# Substitutions in a minibinder against RutC

The starting design is a 69-residue minibinder that lies against a largely acidic, loop-rich surface of the putative aminoacrylate peracid reductase RutC. All structures and outcomes here are computed predictions rather than measurements, and real binding may differ.

Target sequence: MTIHRINPCKRWSDVTVFNGIAYFVEVPESDLSADIQGQLAQILEQAQASLAKIDSDKSRILSATIYITDFANLPALNEVWDEWFPEGTAPSRACVKAELADPDYLVEIAFTAAAGAKFQS

Starting binder sequence: GPYDKARKNFGDGLVTVVRRGEDWRVYWLPADGSKRKAKAYRFRHYESEEEAQKAAEAAAREILAELLQ

Here is the predicted structure of the unmutated complex.
């Protein structure tokens, strides 16, 4: 079993894959003044791009740990979240309040997903 | 020094470009008085941190021009 690393740098990799399971974390990467729904939309678009790099898609997400800075934002987050997944494909989900490393982040999400066949070895 | 390059003000601070851990960040207050805006130019989206800085500074100049109209 090989560990695949997509775009590794000194402090992290964009995606790691082992035993057919992909691991990746997203923070909003561009408009940090967006509200919770705008920051989540950036994260979800970035997640689709990360999934594509390992021949996967959003229906293959296995787990999501959502770190949110304020539970008052949870209903608005859920509005966007609930619409995003194809029917019957919502991942195992936790949502936890946390102080994040950057004060402008309202949300950060750690994902696991089933990788495509190319990444199974 | 290297700290002299960590923050650059445009238009006497109407628009500010700041180096953060993973990006050059542009901050400004919109003319309509709405919430402070923050746009990130991530190092990994460019060929270098310097190219990300150039993009952030170009955006800051455009924003400043709009604010002064």

The binder's fourth strand runs along a target loop, with backbone hydrogen bonds from A38 to target L32 and S33 and from A40 to target S30. On the third strand, R25 and Y27 face the target loop carrying D102 and D104. Further salt bridges join E22 to target R11, R42 to target E29, and R44 to target D14. Residues belong to the binder unless marked as the target's. The starting design is the first running best.

## 1. A38N

Problem: How does asparagine fare in place of A38, on the fourth strand?

Solution: Predicted affinity falls sharply. A38 nestles against target L32 and S33, whereas the mutant cannot be placed reliably. The paired backbones probably leave little room for a larger, polar side chain.

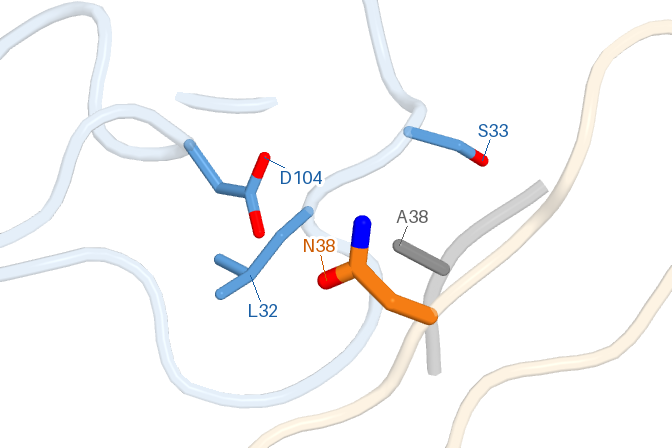
A38N beside target L32, S33 and D104, with the old side chain gray, the new one orange and target residues blue. Throughout, dashed lines are the polar contacts of just the one model drawn; some don't hold up in repeat predictions, and the text doesn't count them.

## 2. R42Y

Problem: What follows when R42, further along that strand, becomes tyrosine?

Solution: The predicted effect is strongly negative. R42 lies against target E29 and forms a salt bridge with it. With tyrosine, no dependable binding arrangement emerges, perhaps because the rigid ring fits poorly here.

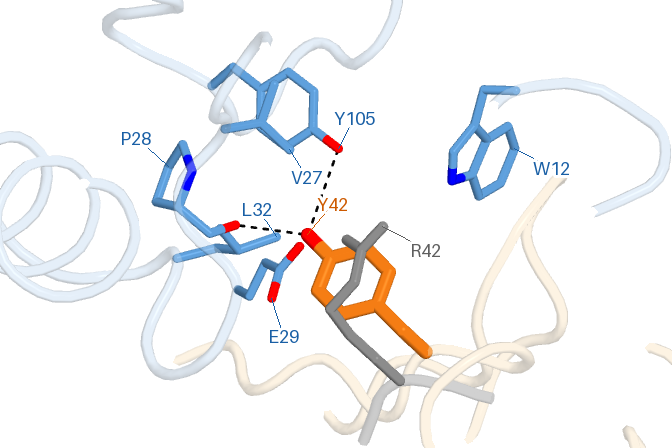
R42Y with target W12, V27, E29 and Y105.

## 3. R42M

Problem: What does methionine do at the same position?

Solution: Again predicted affinity falls steeply, and the binder's placement is uncertain. Like tyrosine, methionine may take up space beside target E29 without offering a compensating charge.

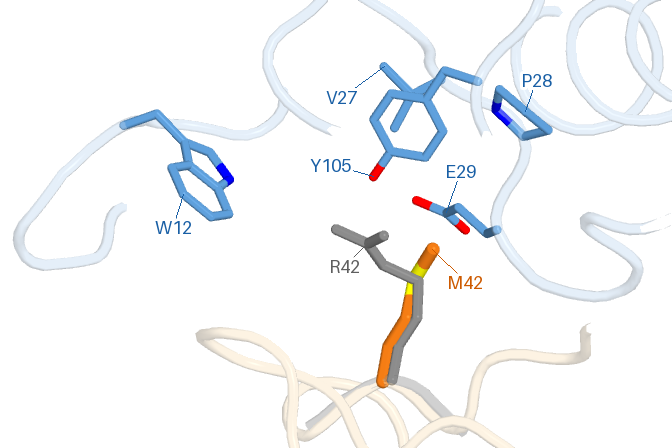
R42M, laid onto the earlier design's pose, near target V27, P28 and E29.

## 4. E22T

Problem: How does the design respond to threonine at loop residue E22?

Solution: The substitution has a large negative predicted effect. E22 pairs with target R11 and rests on target W12, while the mutant has no clear docking position. Removing the only acidic partner of target R11 is a plausible cause.

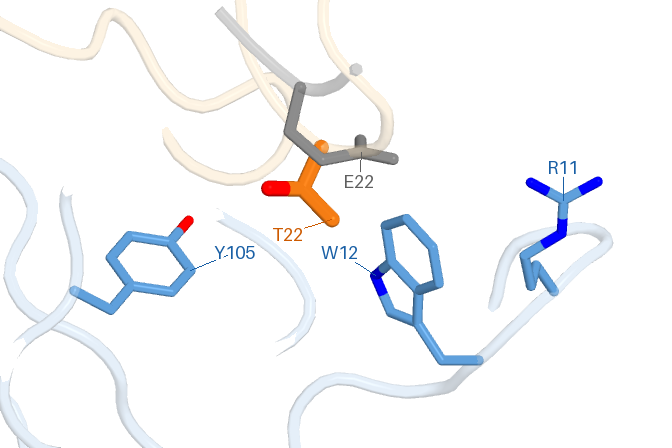
E22T with target R11, W12 and Y105.

## 5. R25H

Problem: What happens when histidine replaces R25 on the third strand?

Solution: Predicted affinity falls a long way, and the modelled complex becomes unreliable. R25 lies along target L32 and forms salt bridges with target D102 and D104. Histidine, shorter and mostly neutral, probably lacks the necessary reach and charge.

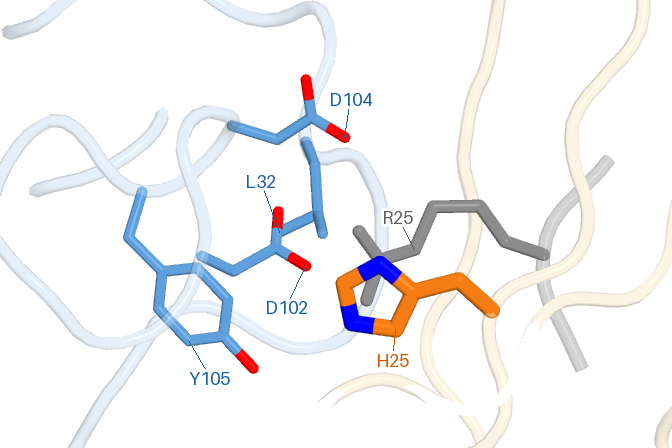
R25H among target L32, D102, D104 and Y105.

## 6. A40S

Problem: Does it matter if A40, on the fourth strand, becomes serine?

Solution: The predicted effect is heavily negative. A40 touches target L32 and bonds to the backbone of target S30; the mutant finds no convincing fit. A hydroxyl may be hard to accommodate where the chains run so close.

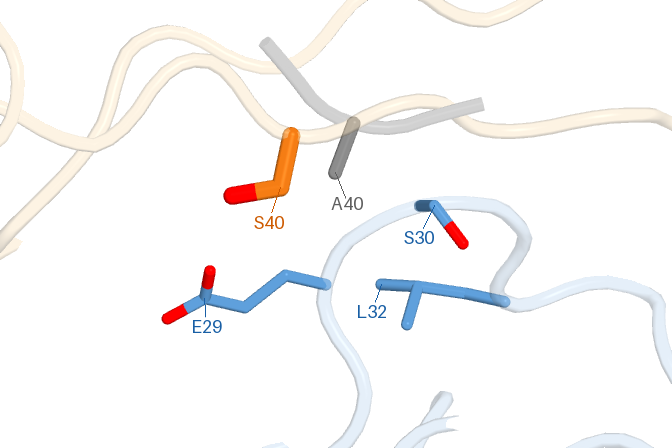
A40S beside target E29, S30 and L32.

## 7. E22S

Problem: How does serine fare at loop position 22?

Solution: There is a large fall in predicted affinity, with no trustworthy placement. Like threonine, serine cannot replace the salt bridge to target R11, and it probably offers target W12 less surface.

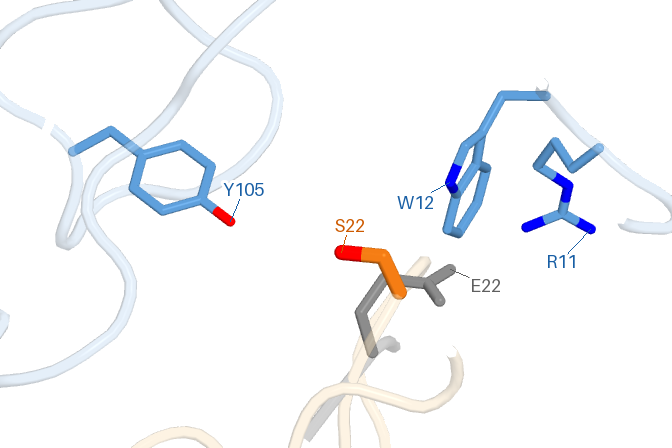
E22S with target R11, W12 and Y105.

## 8. R25D

Problem: What comes of reversing the charge at strand position 25 with aspartate?

Solution: The predicted effect is severely negative, and where the binder sits is unresolved. An acid replaces the partner of target D102 and D104, probably turning attraction into repulsion.

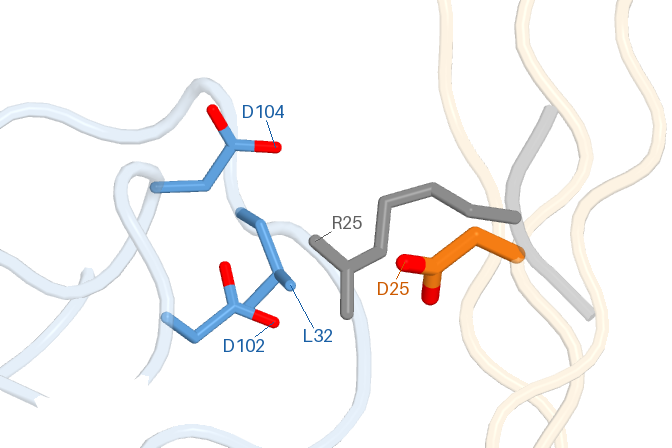
R25D, laid onto the earlier design's pose, near target L32, D102 and D104.

## 9. G21E

Problem: What happens when loop residue G21 becomes glutamate?

Solution: Predicted affinity rises. Glycine makes no consistent contact, whereas E21 forms a salt bridge with target R11. Adding an acid beside this positive spot on the target likely accounts for the gain. G21E is carried forward in the running best.

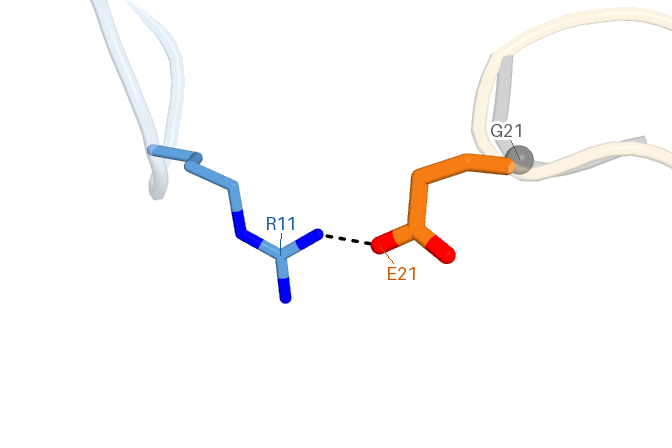
G21E next to target R11.

## 10. E22D

Problem: With E21 in place, what does shortening E22 to aspartate do?

Solution: Predicted affinity is about unchanged, so E22 stays. D22 still rests on target W12 but loses the salt bridge to target R11, while R42 gains a hydrogen bond to target Y105. E21 may now cover for the lost pairing, support that the threonine and serine mutants lack.

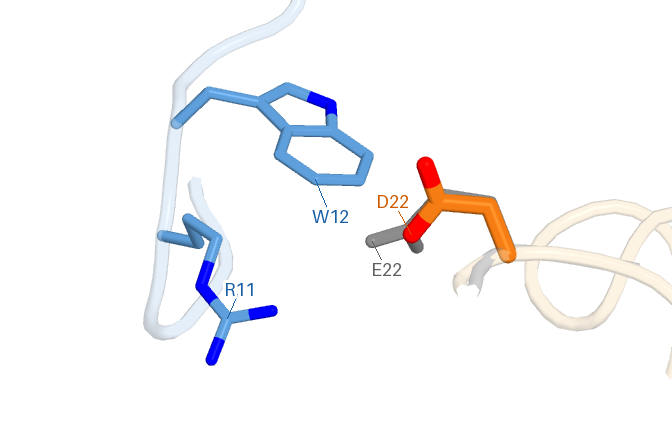
E22D with target R11 and W12.

## 11. Y27K

Problem: How does lysine compare with Y27 on the third strand?

Solution: Its predicted effect is negative. The hydrogen bond to target D104 becomes a salt bridge, and R20 also pairs with that aspartate. These apparently favorable contacts do not explain the decline.

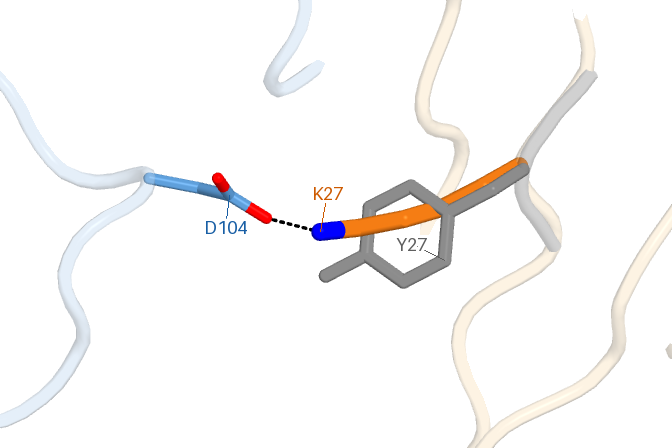
Y27K beside target D104.

## 12. Y27S

Problem: And what if Y27 becomes serine?

Solution: Predicted affinity falls sharply, leaving the binding geometry in doubt. Serine keeps a hydroxyl, but probably holds it too near the backbone to reach target D104 as tyrosine does.

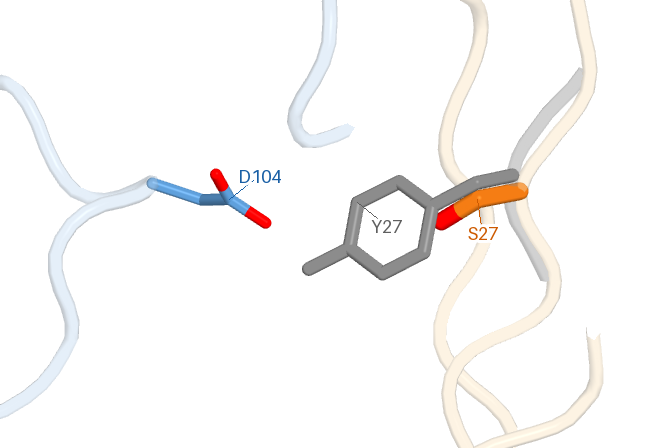
Y27S beside target D104.

## 13. K35Q

Problem: What is the effect of glutamine at loop residue K35?

Solution: The predicted effect is roughly neutral, and the running best keeps K35. Both residues hydrogen-bond to the backbone of target S33, which suggests that the charge matters little here.

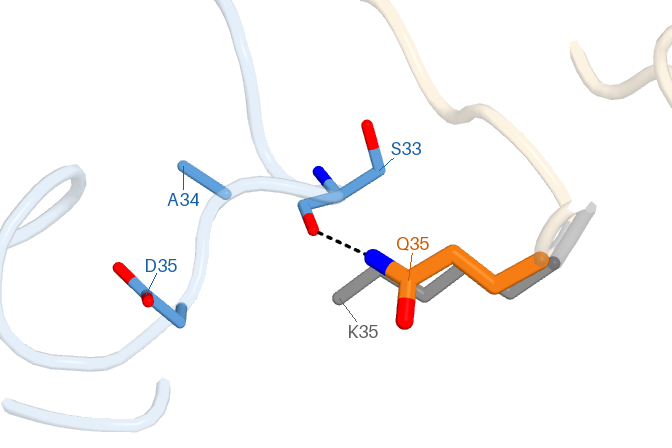
K35Q near target S33, A34 and D35.

## 14. E22R

Problem: What follows from reversing the charge at loop position 22 with arginine?

Solution: The predicted effect is positive, and E22R joins the running best. R22 gives up the salt bridge to target R11 but lies against target V27 as well as W12. With E21 available for target R11, a long, positive side chain may better suit this acidic surface.

Neighbors shift too and may contribute. E21 now touches target W12, and R44 trades contacts with target N7 and C9 for salt bridges with target E26 and E29. A40 loses contact with target L32.

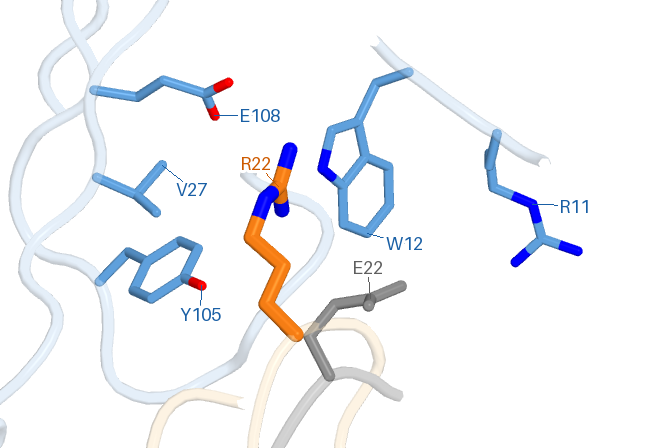
E22R among target R11, W12, V27, Y105 and E108.

## 15. A38G

Problem: What happens when strand residue A38 is trimmed to glycine?

Solution: Predicted affinity falls steeply. The backbone hydrogen bonds survive, but position 38 no longer presses against target L32. Other contacts rearrange: A40 meets target L32, for instance, while E21 leaves target W12 and R22 leaves target V27. Losing the methyl group may both open a gap and loosen the strand.

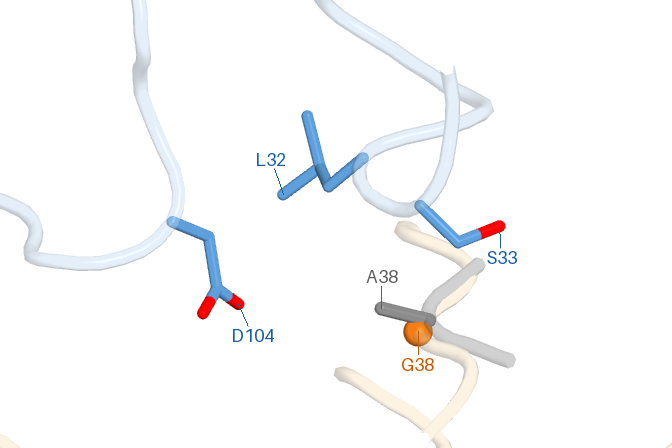
A38G beside target L32, S33 and D104.

## 16. R42A

Problem: How does alanine fare in place of R42 on the fourth strand?

Solution: Predicted affinity rises, and R42A is carried forward. The salt bridge from position 42 disappears, yet A42 still touches target E29. A40 and R44 now also pack against that glutamate, though H45 ceases to.

A small residue may let the strand settle closer, which tyrosine and methionine would not. Those mutants have a different background, however: R44 now pairs with target E29, possibly making the charge of R42 dispensable.

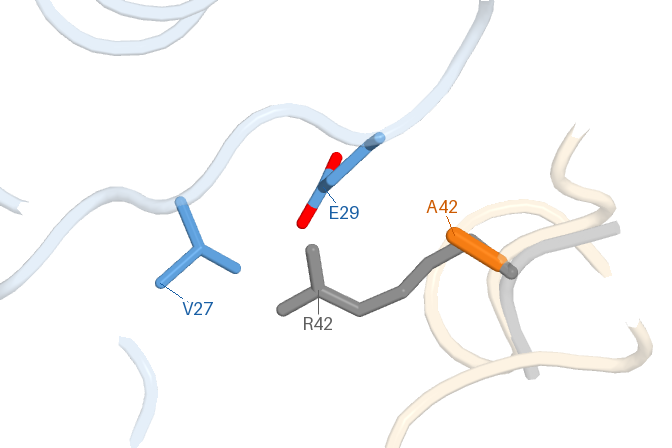
R42A with target V27 and E29.

## 17. A38Y

Problem: What does a tyrosine ring do at strand position 38?

Solution: The predicted effect is strongly negative. Y38 keeps the backbone bonds and the contact with target L32, and also reaches target S33 and D104. R20 gains salt bridges to target D102 and D104, while A40 shifts from target E29 to L32. The added contacts do not explain the loss, though crowding might.

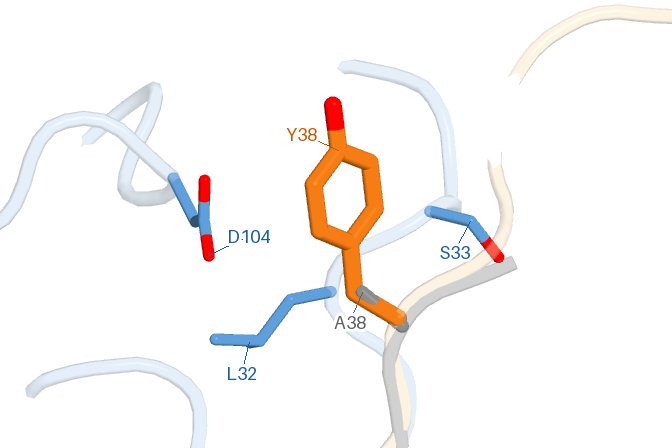
A38Y beside target L32, S33 and D104.

## 18. R25Y

Problem: How does the design respond to tyrosine at strand position 25?

Solution: Predicted affinity falls far below that of the running best, and no reliable complex is obtained. A ring might cover target L32, but like histidine and aspartate it probably cannot replace arginine's pairing with target D102 and D104.

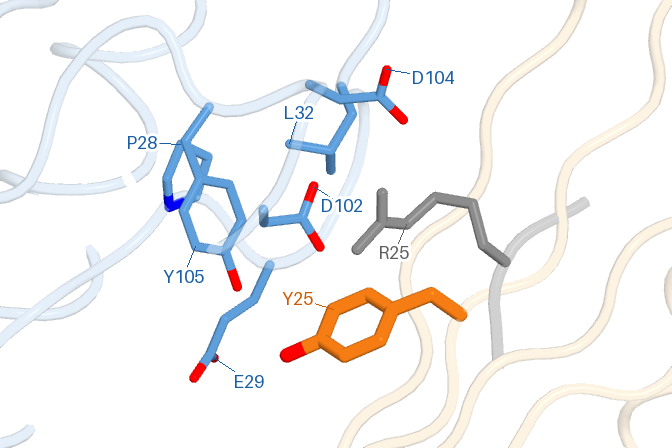
R25Y, laid onto the earlier design's pose, near target L32, D102, D104 and Y105.

## 19. R20K

Problem: What changes when lysine replaces loop residue R20?

Solution: Predicted affinity holds about level, so R20 is retained. Arginine rests on target P103, whereas lysine only grazes target D102, and A40 regains contact with target L32. The contact with target P103 may therefore be a minor one.

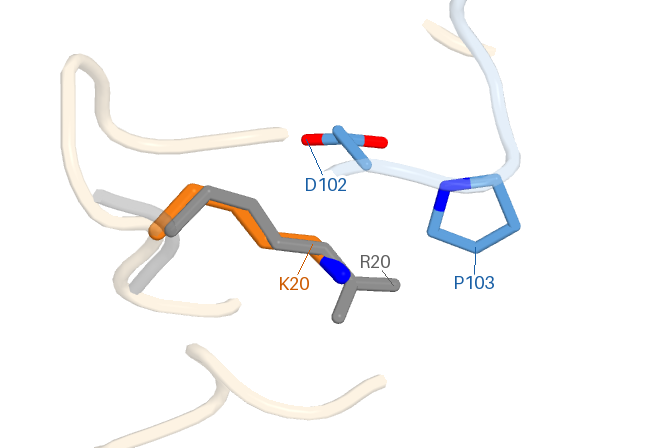
R20K near target D102 and P103.

## The final design and what the target wants

The best design in the series carries G21E, E22R and R42A. Its predicted affinity is far above that of the start, and its interface is modelled with confidence.

Final binder sequence: GPYDKARKNFGDGLVTVVRRERDWRVYWLPADGSKRKAKAYAFRHYESEEEAQKAAEAAAREILAELLQ

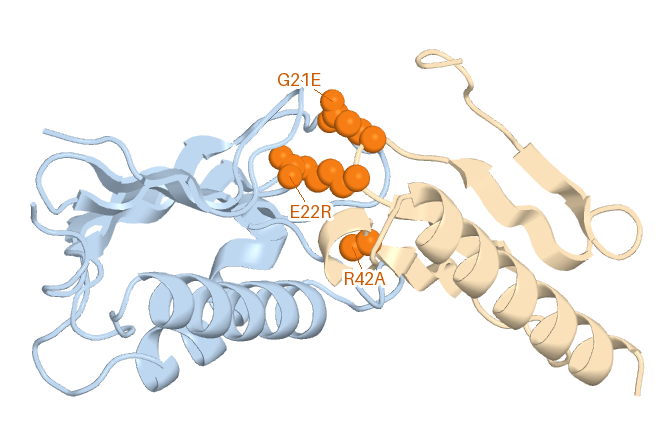
The final complex, with the target pale blue, the binder pale orange and the side chains that differ from the start as orange spheres.

The predictions favor a binder strand that hydrogen-bonds to the backbone of target S30, L32 and S33 and presents small, nonpolar side chains. Alanine is preferred at positions 38 and 40, and also at 42 in a design where R44 pairs with target E29.

Around that strand, they favor long side chains that reach the target's acids: R25 for target D102 and D104, and Y27 for target D104. R44 pairs with target D14, E26 and E29, and H45 hydrogen-bonds to target E29, although no mutant tests either. In the loop before the third strand, the preferred combination is glutamate at 21 for target R11 and arginine at 22 against target W12. Positions 20 and 35 tolerate the substitutions tried.

The predictions argue against glycine or larger residues at 38, serine at 40, bulky neutral residues at 42, replacing R25 or Y27, and leaving target R11 without an acidic partner. They appear to reward side chains of the appropriate size and reach more consistently than extra salt bridges.